Mutating a minibinder against a DUF1425 domain-containing protein

The target is a DUF1425 domain-containing protein.

Target sequence: MRRTCLALAAVALLAGCATPPPAPGSAASKVVTMGQLDNIEVGQMRVARENGFLTVNVALNNTGRSNQTLYYRFAWLGNDGFPVADEESWKTLPLYGKQAKYLPAIAPTPKATDFRLEVHTR

Starting binder sequence: DPRDLDVRLTYTASDGSRIEAEFRQRGDRYRLELRDASGRLLPFKASLSRTISLPVSEDDVDDYVAILRELKRRAPSDVRFQYLLDGEVREVD

Backbone model:
């Protein structure tokens, strides 16, 4: 006997949860580390195209009690996975113990369709 | 295209872990991407020049230099491989 009860149960589970924004993709597939990142979590990543430009917002969490300084830069890539912009300089992001921050970025060219976020600590 | 190249290799690091390396060239555009066995990104470089300088740390420099040596053997002779350790650029020989 075919029933739509399974579909109704799935809808009920969605309706029963808070309406969180859907994850647009895996952050782990875009974040590159130089060595091990102790007590740093990559959280939700949002990617959109606004006015023809790729925009990125990545949550970074210091899950430890010690203050850390992250060094980061974005690499902007085209449809074929190759660079479409010059290499960015390293920037700093201080994260106090237990602090979370969102890291915003806008591609410097409308040709960018993908990115990598390079991160390391000292 | 004579300037187009794809090199893939698997390297076993000193701790026994596996690293997948992919070096790609399209004309004068270059890309080096490394991943662990789970697919997590490791050092990455995208370059618009013939010089590929991979940032490394003291904990992993020996393994990444070995990978860069193998890539240098397979890449065109005019591509330079370097590594950046503690702000100092060094050539891969």

Every structure and every effect on binding described here comes from computational prediction, and none has been measured.

1. What does L42I do to the starting binder, where L42 in strand 4 only grazes target V32? The variant scores below the starting design, which remains the incumbent. It cannot be placed on the target with confidence, so there are no new contacts to interpret. Isoleucine branches closer to the backbone than leucine and may fit this part of the binder less well.

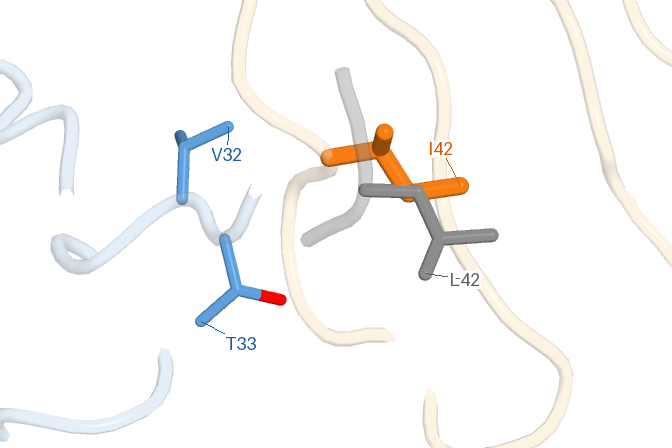
L42I near target V32 and T33, with the variant laid onto the earlier design's pose, the old side chain in gray, the new one in orange and target residues in blue. Each close-up shows one of several predicted models, with close polar atoms joined by dashes; the discussion ignores those that don't recur across predictions.

2. How does R29K+R90H fare, given that binder R29 forms a salt bridge with target D80 and rests against F82, while binder R90 has no steady target contact? The pair is predicted to improve binding and becomes the incumbent. K29 keeps both interactions, H90 stays off the interface, and binder L41 gains a backbone hydrogen bond with target A28. Lysine appears able to supply the charge opposite D80, but neither mutation can be credited alone.

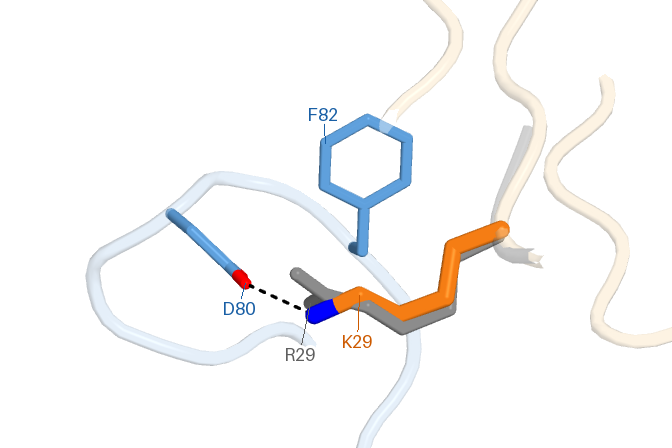
R29K beside target D80 and F82, with the old binder laid onto the new pose.

3. Does D62A matter, when D62 sits in the binder's first helix without a steady target contact? It is predicted to be harmful and is dropped. A62 makes no contact either, yet binder L41 loses its hydrogen bond to target A28 and its packing against K30 and V31. The effect is presumably indirect, perhaps passing through the binder's fold.

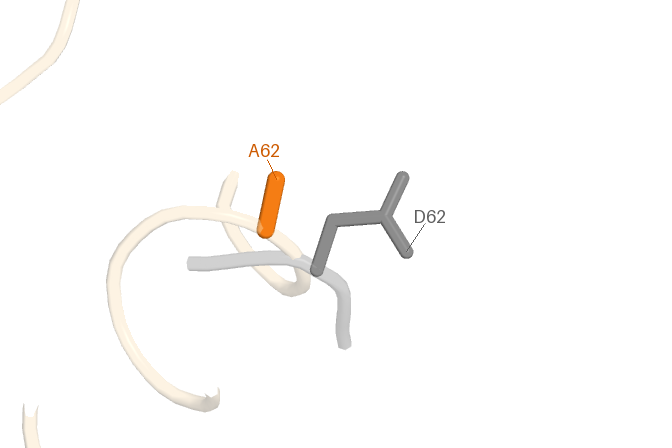
D62A, with no target residue close enough to be drawn.

4. What follows from P43Q+K45R in strand 4, where binder P43 brushes target V32 and binder K45 pairs with target E87 near the like charge of R73? This variant scores above the incumbent and replaces it. The pose shifts: Q43 meets target M34 and R45 pairs with target E118, while binder E33 loses its salt bridge to target R116 and binder L41 leaves target A28 and K30. Replacing proline restores a backbone NH and may regularize the strand, although this variant does not separate the two mutations.

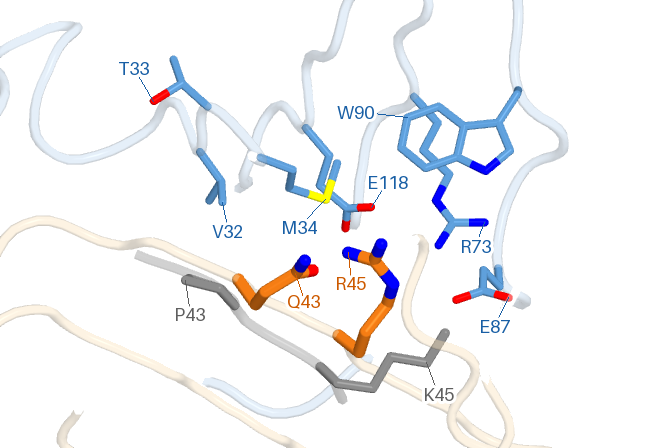
P43Q+K45R with target V32, M34, R73, E87 and E118.

5. What happens with Q43A+F44Q, when binder Q43 lies against target M34 and binder F44 against target A75, L77 and R116? The pair is predicted to impair binding severely, so the incumbent stays. A43 just reaches target V32, and Q44 keeps R116 and hydrogen-bonds to target E118. The new polar bond probably cannot repay the lost packing against M34, A75 and L77.

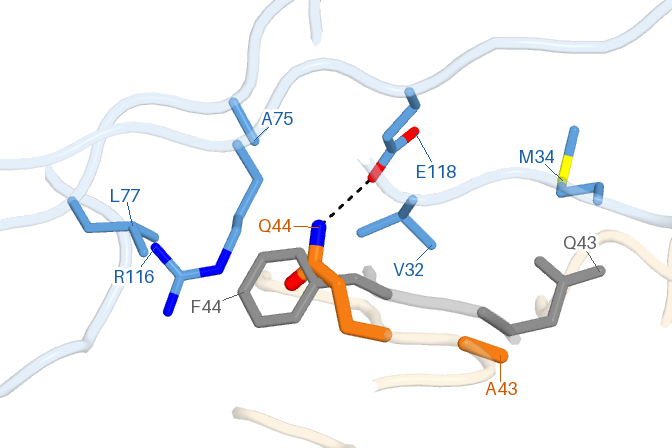
Q43A+F44Q among target V32, M34, A75, L77, R116 and E118.

6. What does the reversal R45K do, with binder R45 bridging to target E118 close to R73? It is predicted to be helpful and is carried forward. K45 has the same partners, but elsewhere binder R24 and R35 hydrogen-bond to the backbones of target D80 and S29, and binder E33 regains target R116. The smaller lysine head may let the sheet settle more comfortably. Only P43Q now separates this design from variant 2, which points to that mutation as the useful part of variant 4.

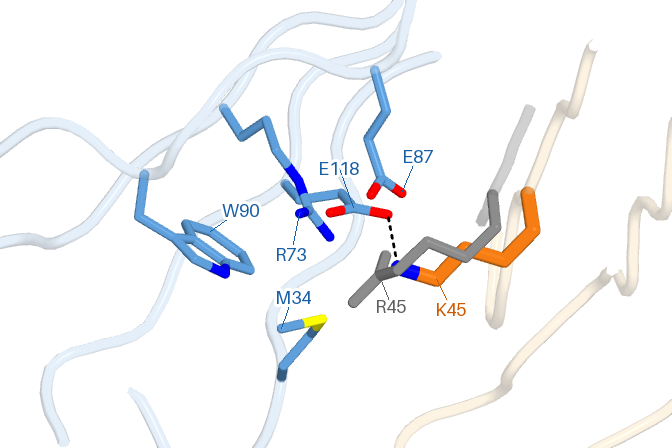
R45K near target R73, E87 and E118.

7. How does the binder respond to S38N, at a loop position that skims target P21 and P22? The mutation is predicted to be harmless but no help, and the incumbent is kept. N38 adds only a glancing contact with target T19. Exchanging small polar residues at the rim probably buries too little surface to matter.

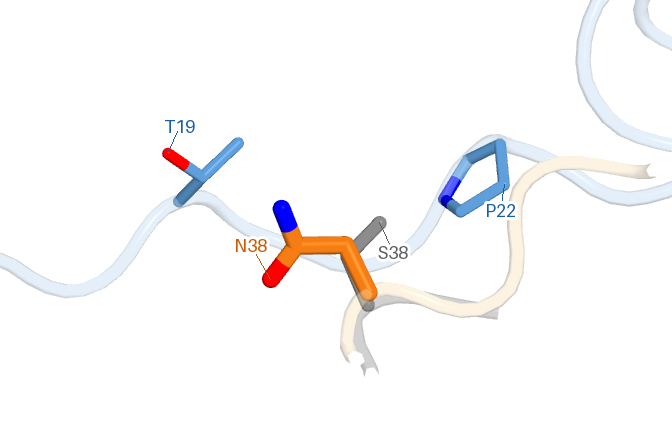
S38N near target T19 and P22.

8. What comes of K29L+L41F? Binder K29 pairs with target D80 and touches F82, while binder L41 bonds to the backbone of target A28 and contacts S29, K30 and V32. The variant scores below the incumbent and is set aside. L29 lies against target F82 and P83 without a salt bridge, F41 meets target V32 and R116, and the polar contacts gained in variant 6 disappear. Losing the charge opposite D80 is a plausible cause, though the larger ring could also contribute.

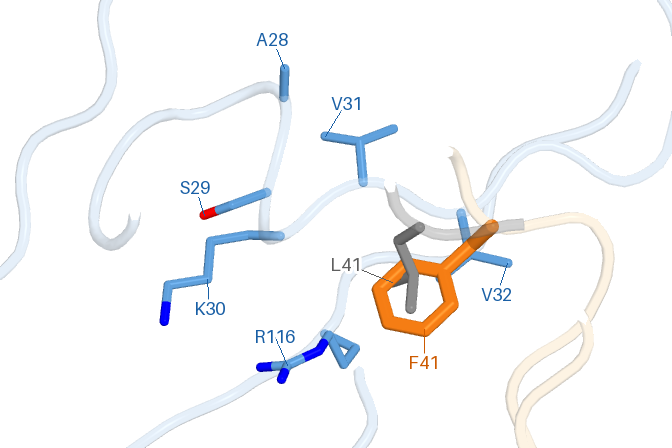
L41F with target A28, S29, K30, V32 and R116.

9. How does Q25L+F44Q compare, where binder Q25 lightly touches target F82 and binder F44 covers target L77 and R116? It is predicted to impair binding and is not kept. L25 remains marginal, and Q44 contacts target V32 and R116 and again hydrogen-bonds to E118, but leaves L77. Binder R31 picks up L77, while binder R35, R40 and L41 lose contacts around target A28 and S29. Both variants containing F44Q fall behind, suggesting that this patch prefers a nonpolar ring.

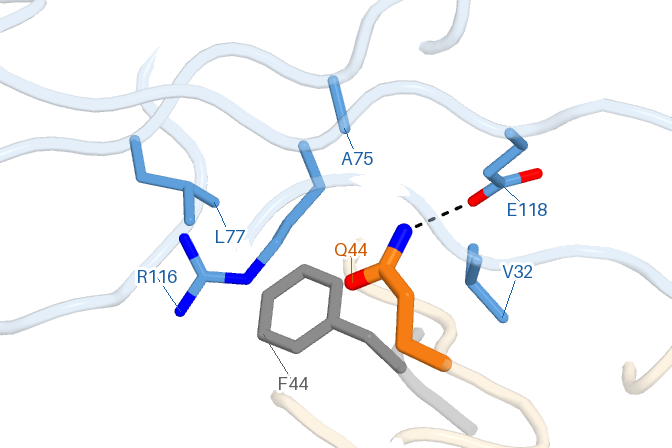
F44Q with target V32, L77, R116 and E118.

10. What is the effect of L42V+L48G, with binder L42 at the edge of target V32 and binder L48 resting on target P83? The variant scores far below the incumbent and is discarded. V42 still grazes V32, but G48 has no steady contact and binder R24 comes off target F82. Glycine removes a nonpolar side chain and loosens the loop, which may explain the loss. Valine may add to it, since it branches like the isoleucine of variant 1.

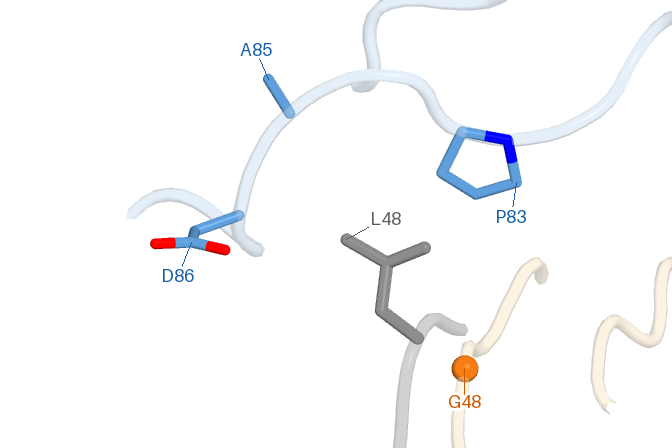
L48G near target P83, A85 and D86.

11. What does R24P+R31H do? Both binder arginines lie against target F82, with R24 hydrogen-bonding to the backbone of target D80 and R31 to that of G81, near the like charge of target R116. The pair is predicted to be very harmful and is dropped. No reliable pose emerges, so any explanation is tentative. Proline could disrupt strand 2, and histidine may be too short to stand in for R31.

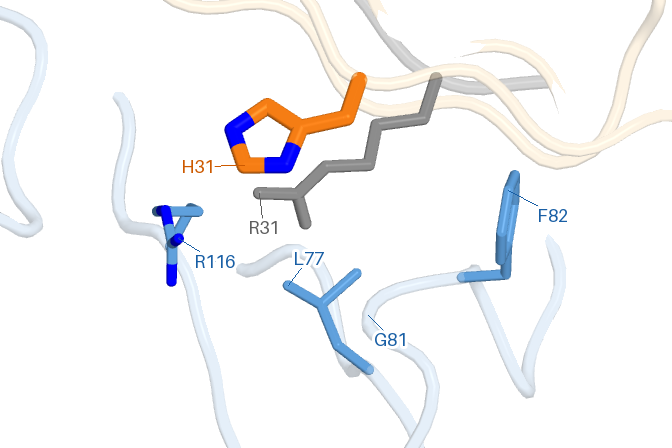
R31H near target L77, G81, F82 and R116, with the variant laid onto the earlier design's pose.

12. How does A46S+P55V fare, when binder A46 touches target P83 and binder P55 in strand 5 touches target M34? It is predicted to improve binding and takes over as the incumbent. S46 keeps P83, while V55 reaches target W90 and H120 as well as M34. Binder K29, Q43 and K45 add packing against target P83, M34 and E118 respectively, although the polar contacts gained in variant 6 are lost. Valine suits both a strand and a patch of methionine and aromatic rings, making it a plausible contributor, but it is not tested apart from A46S.

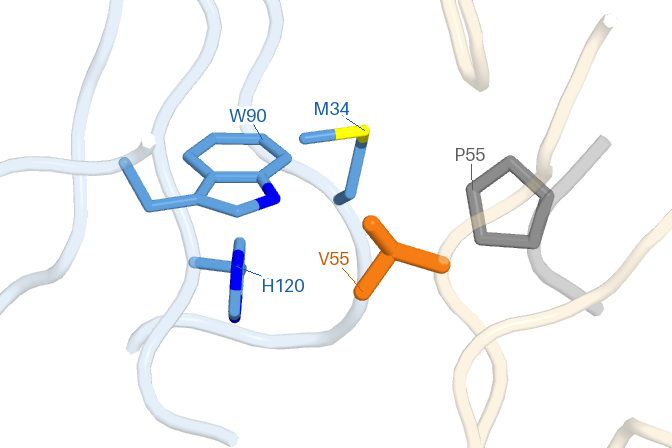
P55V with target M34, W90 and H120.

13. What results from G39A+L42Y, where binder G39 has no steady target contact and binder L42 skirts target V32, T33 and M34? This pair scores far below the incumbent, which stands. A39 now meets target P21 and Y42 meets target G35, while binder K45 loses its packing against target E118. These contacts hardly explain so large a drop. The loop may need glycine's flexibility, or position 42 may again be sensitive to shape.

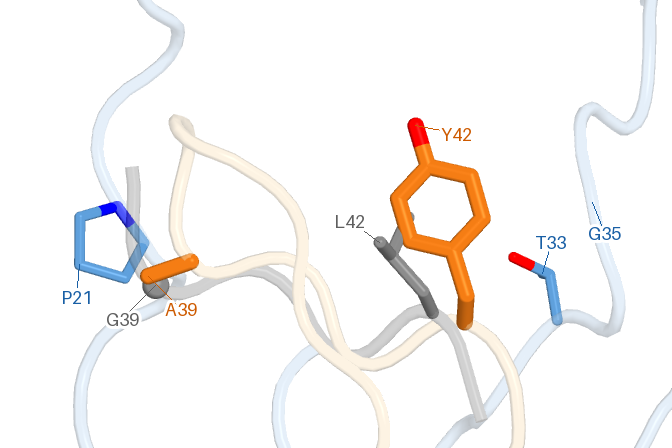
G39A+L42Y with target P21, T33 and G35.

14. What about L48K+V55I, with binder L48 against target P83 and A85, and binder V55 against target M34, W90 and H120? The combination is predicted to be harmful and is left behind. The pose shifts, I55 keeps the same partners, and K48 only brushes target P83, A85 and D86. Binder K29 also loses P83, and the return of the polar contacts from variant 6 does not compensate. Weaker nonpolar cover of P83 would fit variant 10 too, though the bulkier isoleucine may share the blame.

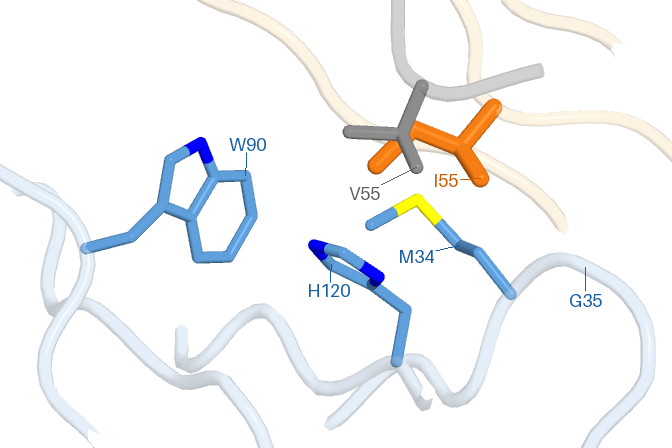
V55I with target M34, G35, W90 and H120.

15. What does L41F do alone, now that binder L41 rests only on target V32? It scores about level with the incumbent and is not adopted. F41 keeps V32, binder F44 joins it there, and binder V55 gains a backbone hydrogen bond to target R122, while binder K45 loses packing against target E118. Either nonpolar side chain seems to serve. That casts suspicion on K29L in variant 8, although the surrounding design has changed since then.

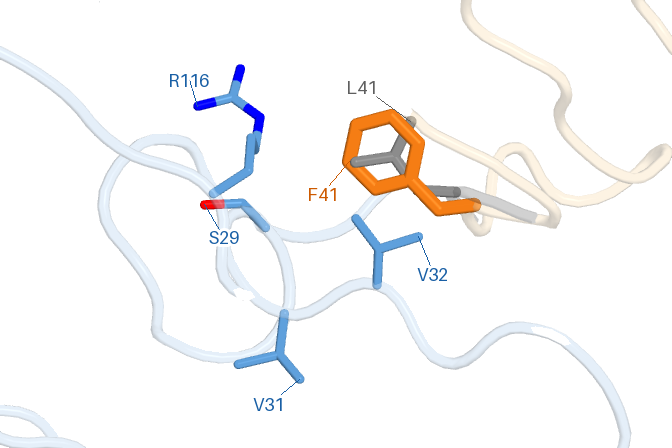
L41F near target S29, V31, V32 and R116.

16. Does R26Q make a difference, given that binder R26 in strand 2 leans on target F82? It is predicted to impair binding greatly, so arginine stays. Q26 still touches F82, and the contacts do not account for the result. Arginine's flat, positive head may suit the aromatic ring and nearby target D80 better than a neutral amide does.

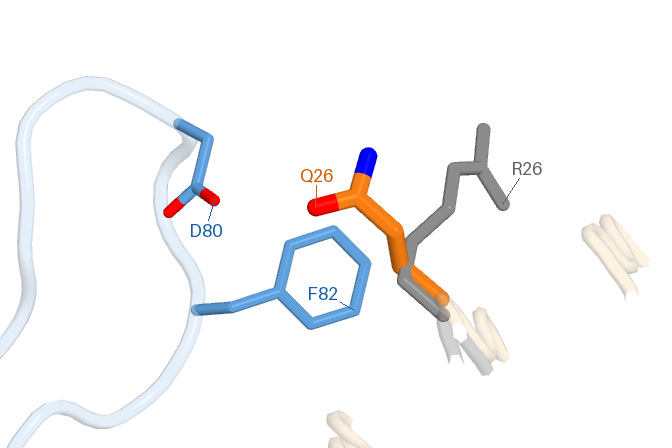
R26Q beside target D80 and F82.

17. How does Y30A+L84I turn out, when binder Y30 has only slight contact with target F82 and P83, and binder L84 with target W90 and H120? The variant scores far below the incumbent and is rejected. A30 remains marginal and I84 has no steady contact. The polar contacts of variant 6 return, but binder K29, Q43 and V55 lose target P83, M34 and W90 respectively. Removing a large ring may disturb the binder's own packing, though the two mutations are not separated.

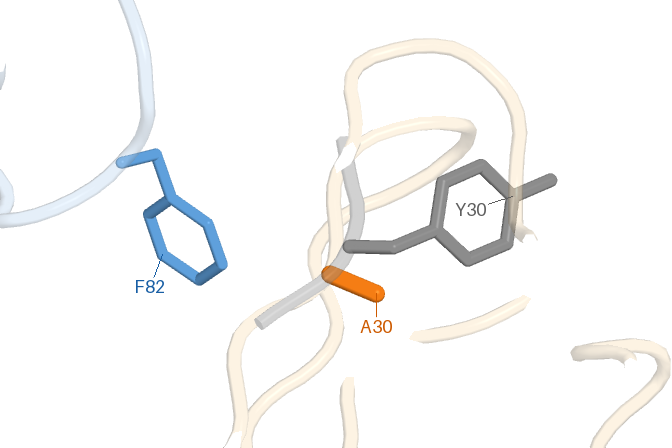
Y30A near target F82.

18. What happens with R24Q+R31L, where both binder arginines flank target F82, and R31 also contacts and hydrogen-bonds to target G81 near R116? The pair is predicted to be harmful, leaving the incumbent in place. Q24 and L31 both still touch F82, but the G81 contacts are gone. The like-charge encounter with R116 is gone too, so relieving it seems to be worth less than what the arginines provide.

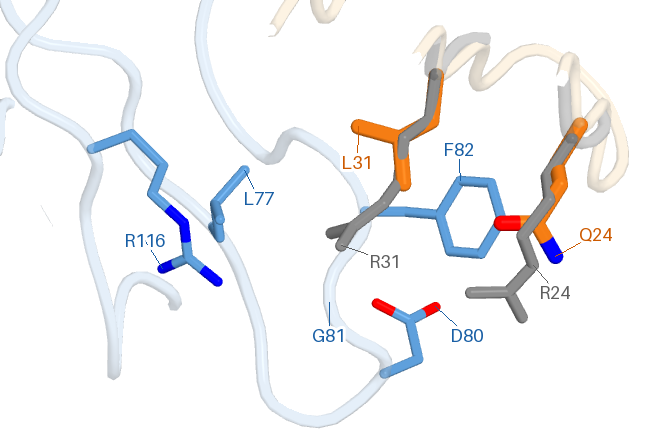
R24Q+R31L with target D80, G81, F82 and R116.

19. What does the added hydroxyl of F44Y do, where binder F44 sits against target L77 and R116? The variant scores below the incumbent, and phenylalanine is retained. Y44 keeps both partners, adds target V32 and hydrogen-bonds to the backbone of target G81. Other hydrogen bonds form to target T33 and R122, while binder K29 loses target P83. Burying a polar group here may cost more than its hydrogen bond returns, which would also fit the F44Q variants.

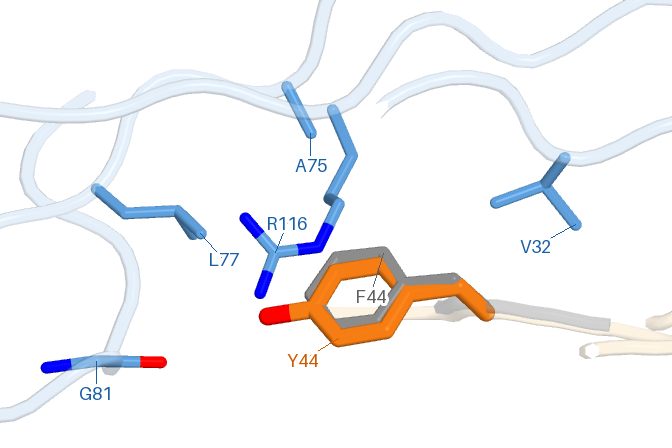
F44Y among target V32, L77, G81 and R116.

The best design overall is variant 12, which carries R29K+P43Q+A46S+P55V+R90H. It scores far above the starting design, and its interface is predicted with confidence.

Final binder sequence: DPRDLDVRLTYTASDGSRIEAEFRQRGDKYRLELRDASGRLLQFKSSLSRTISLVVSEDDVDDYVAILRELKRRAPSDVRFQYLLDGEVHEVD

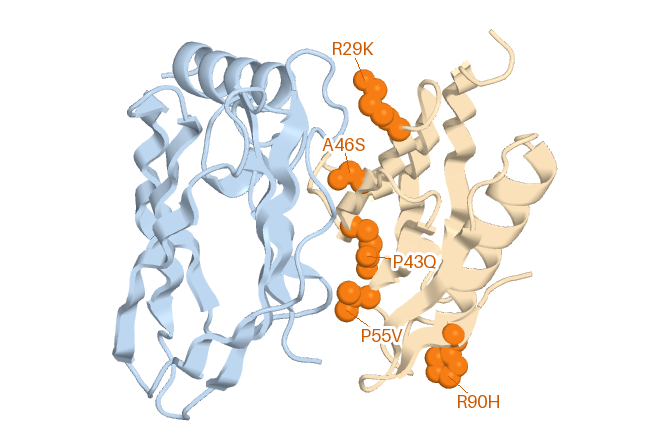
The whole final complex, with the target in pale blue, the binder in pale orange and the side chains that differ from the start as orange spheres.

The predictions favor a binder that surrounds the target loop from D80 to P83 with long, positive side chains. Binder R24, R26, K29 and R31 all meet target F82, with K29 pairing with D80 and R31 bonding to the backbone of G81. The evidence is clearest for R26, which is changed on its own.

They also favor nonpolar cover for the neighboring patches: phenylalanine at binder position 44 against target L77 and R116, leucine at 48 against P83 and A85, valine at 55 against M34, W90 and H120, and leucine or phenylalanine at 41 against V32. In binder strand 4, glutamine is preferred to proline at 43, near target M34, and lysine to arginine at 45, opposite target E118.

The predictions argue against polar groups at binder position 44, glycine or lysine at 48, and removing the positive charges around target F82. Binder L42, D62 and Y30 deserve caution despite having little or no target contact, since every variant that changes one of them scores lower. Extra hydrogen bonds alone are a poor guide to predicted binding, especially when they come at the expense of nonpolar packing.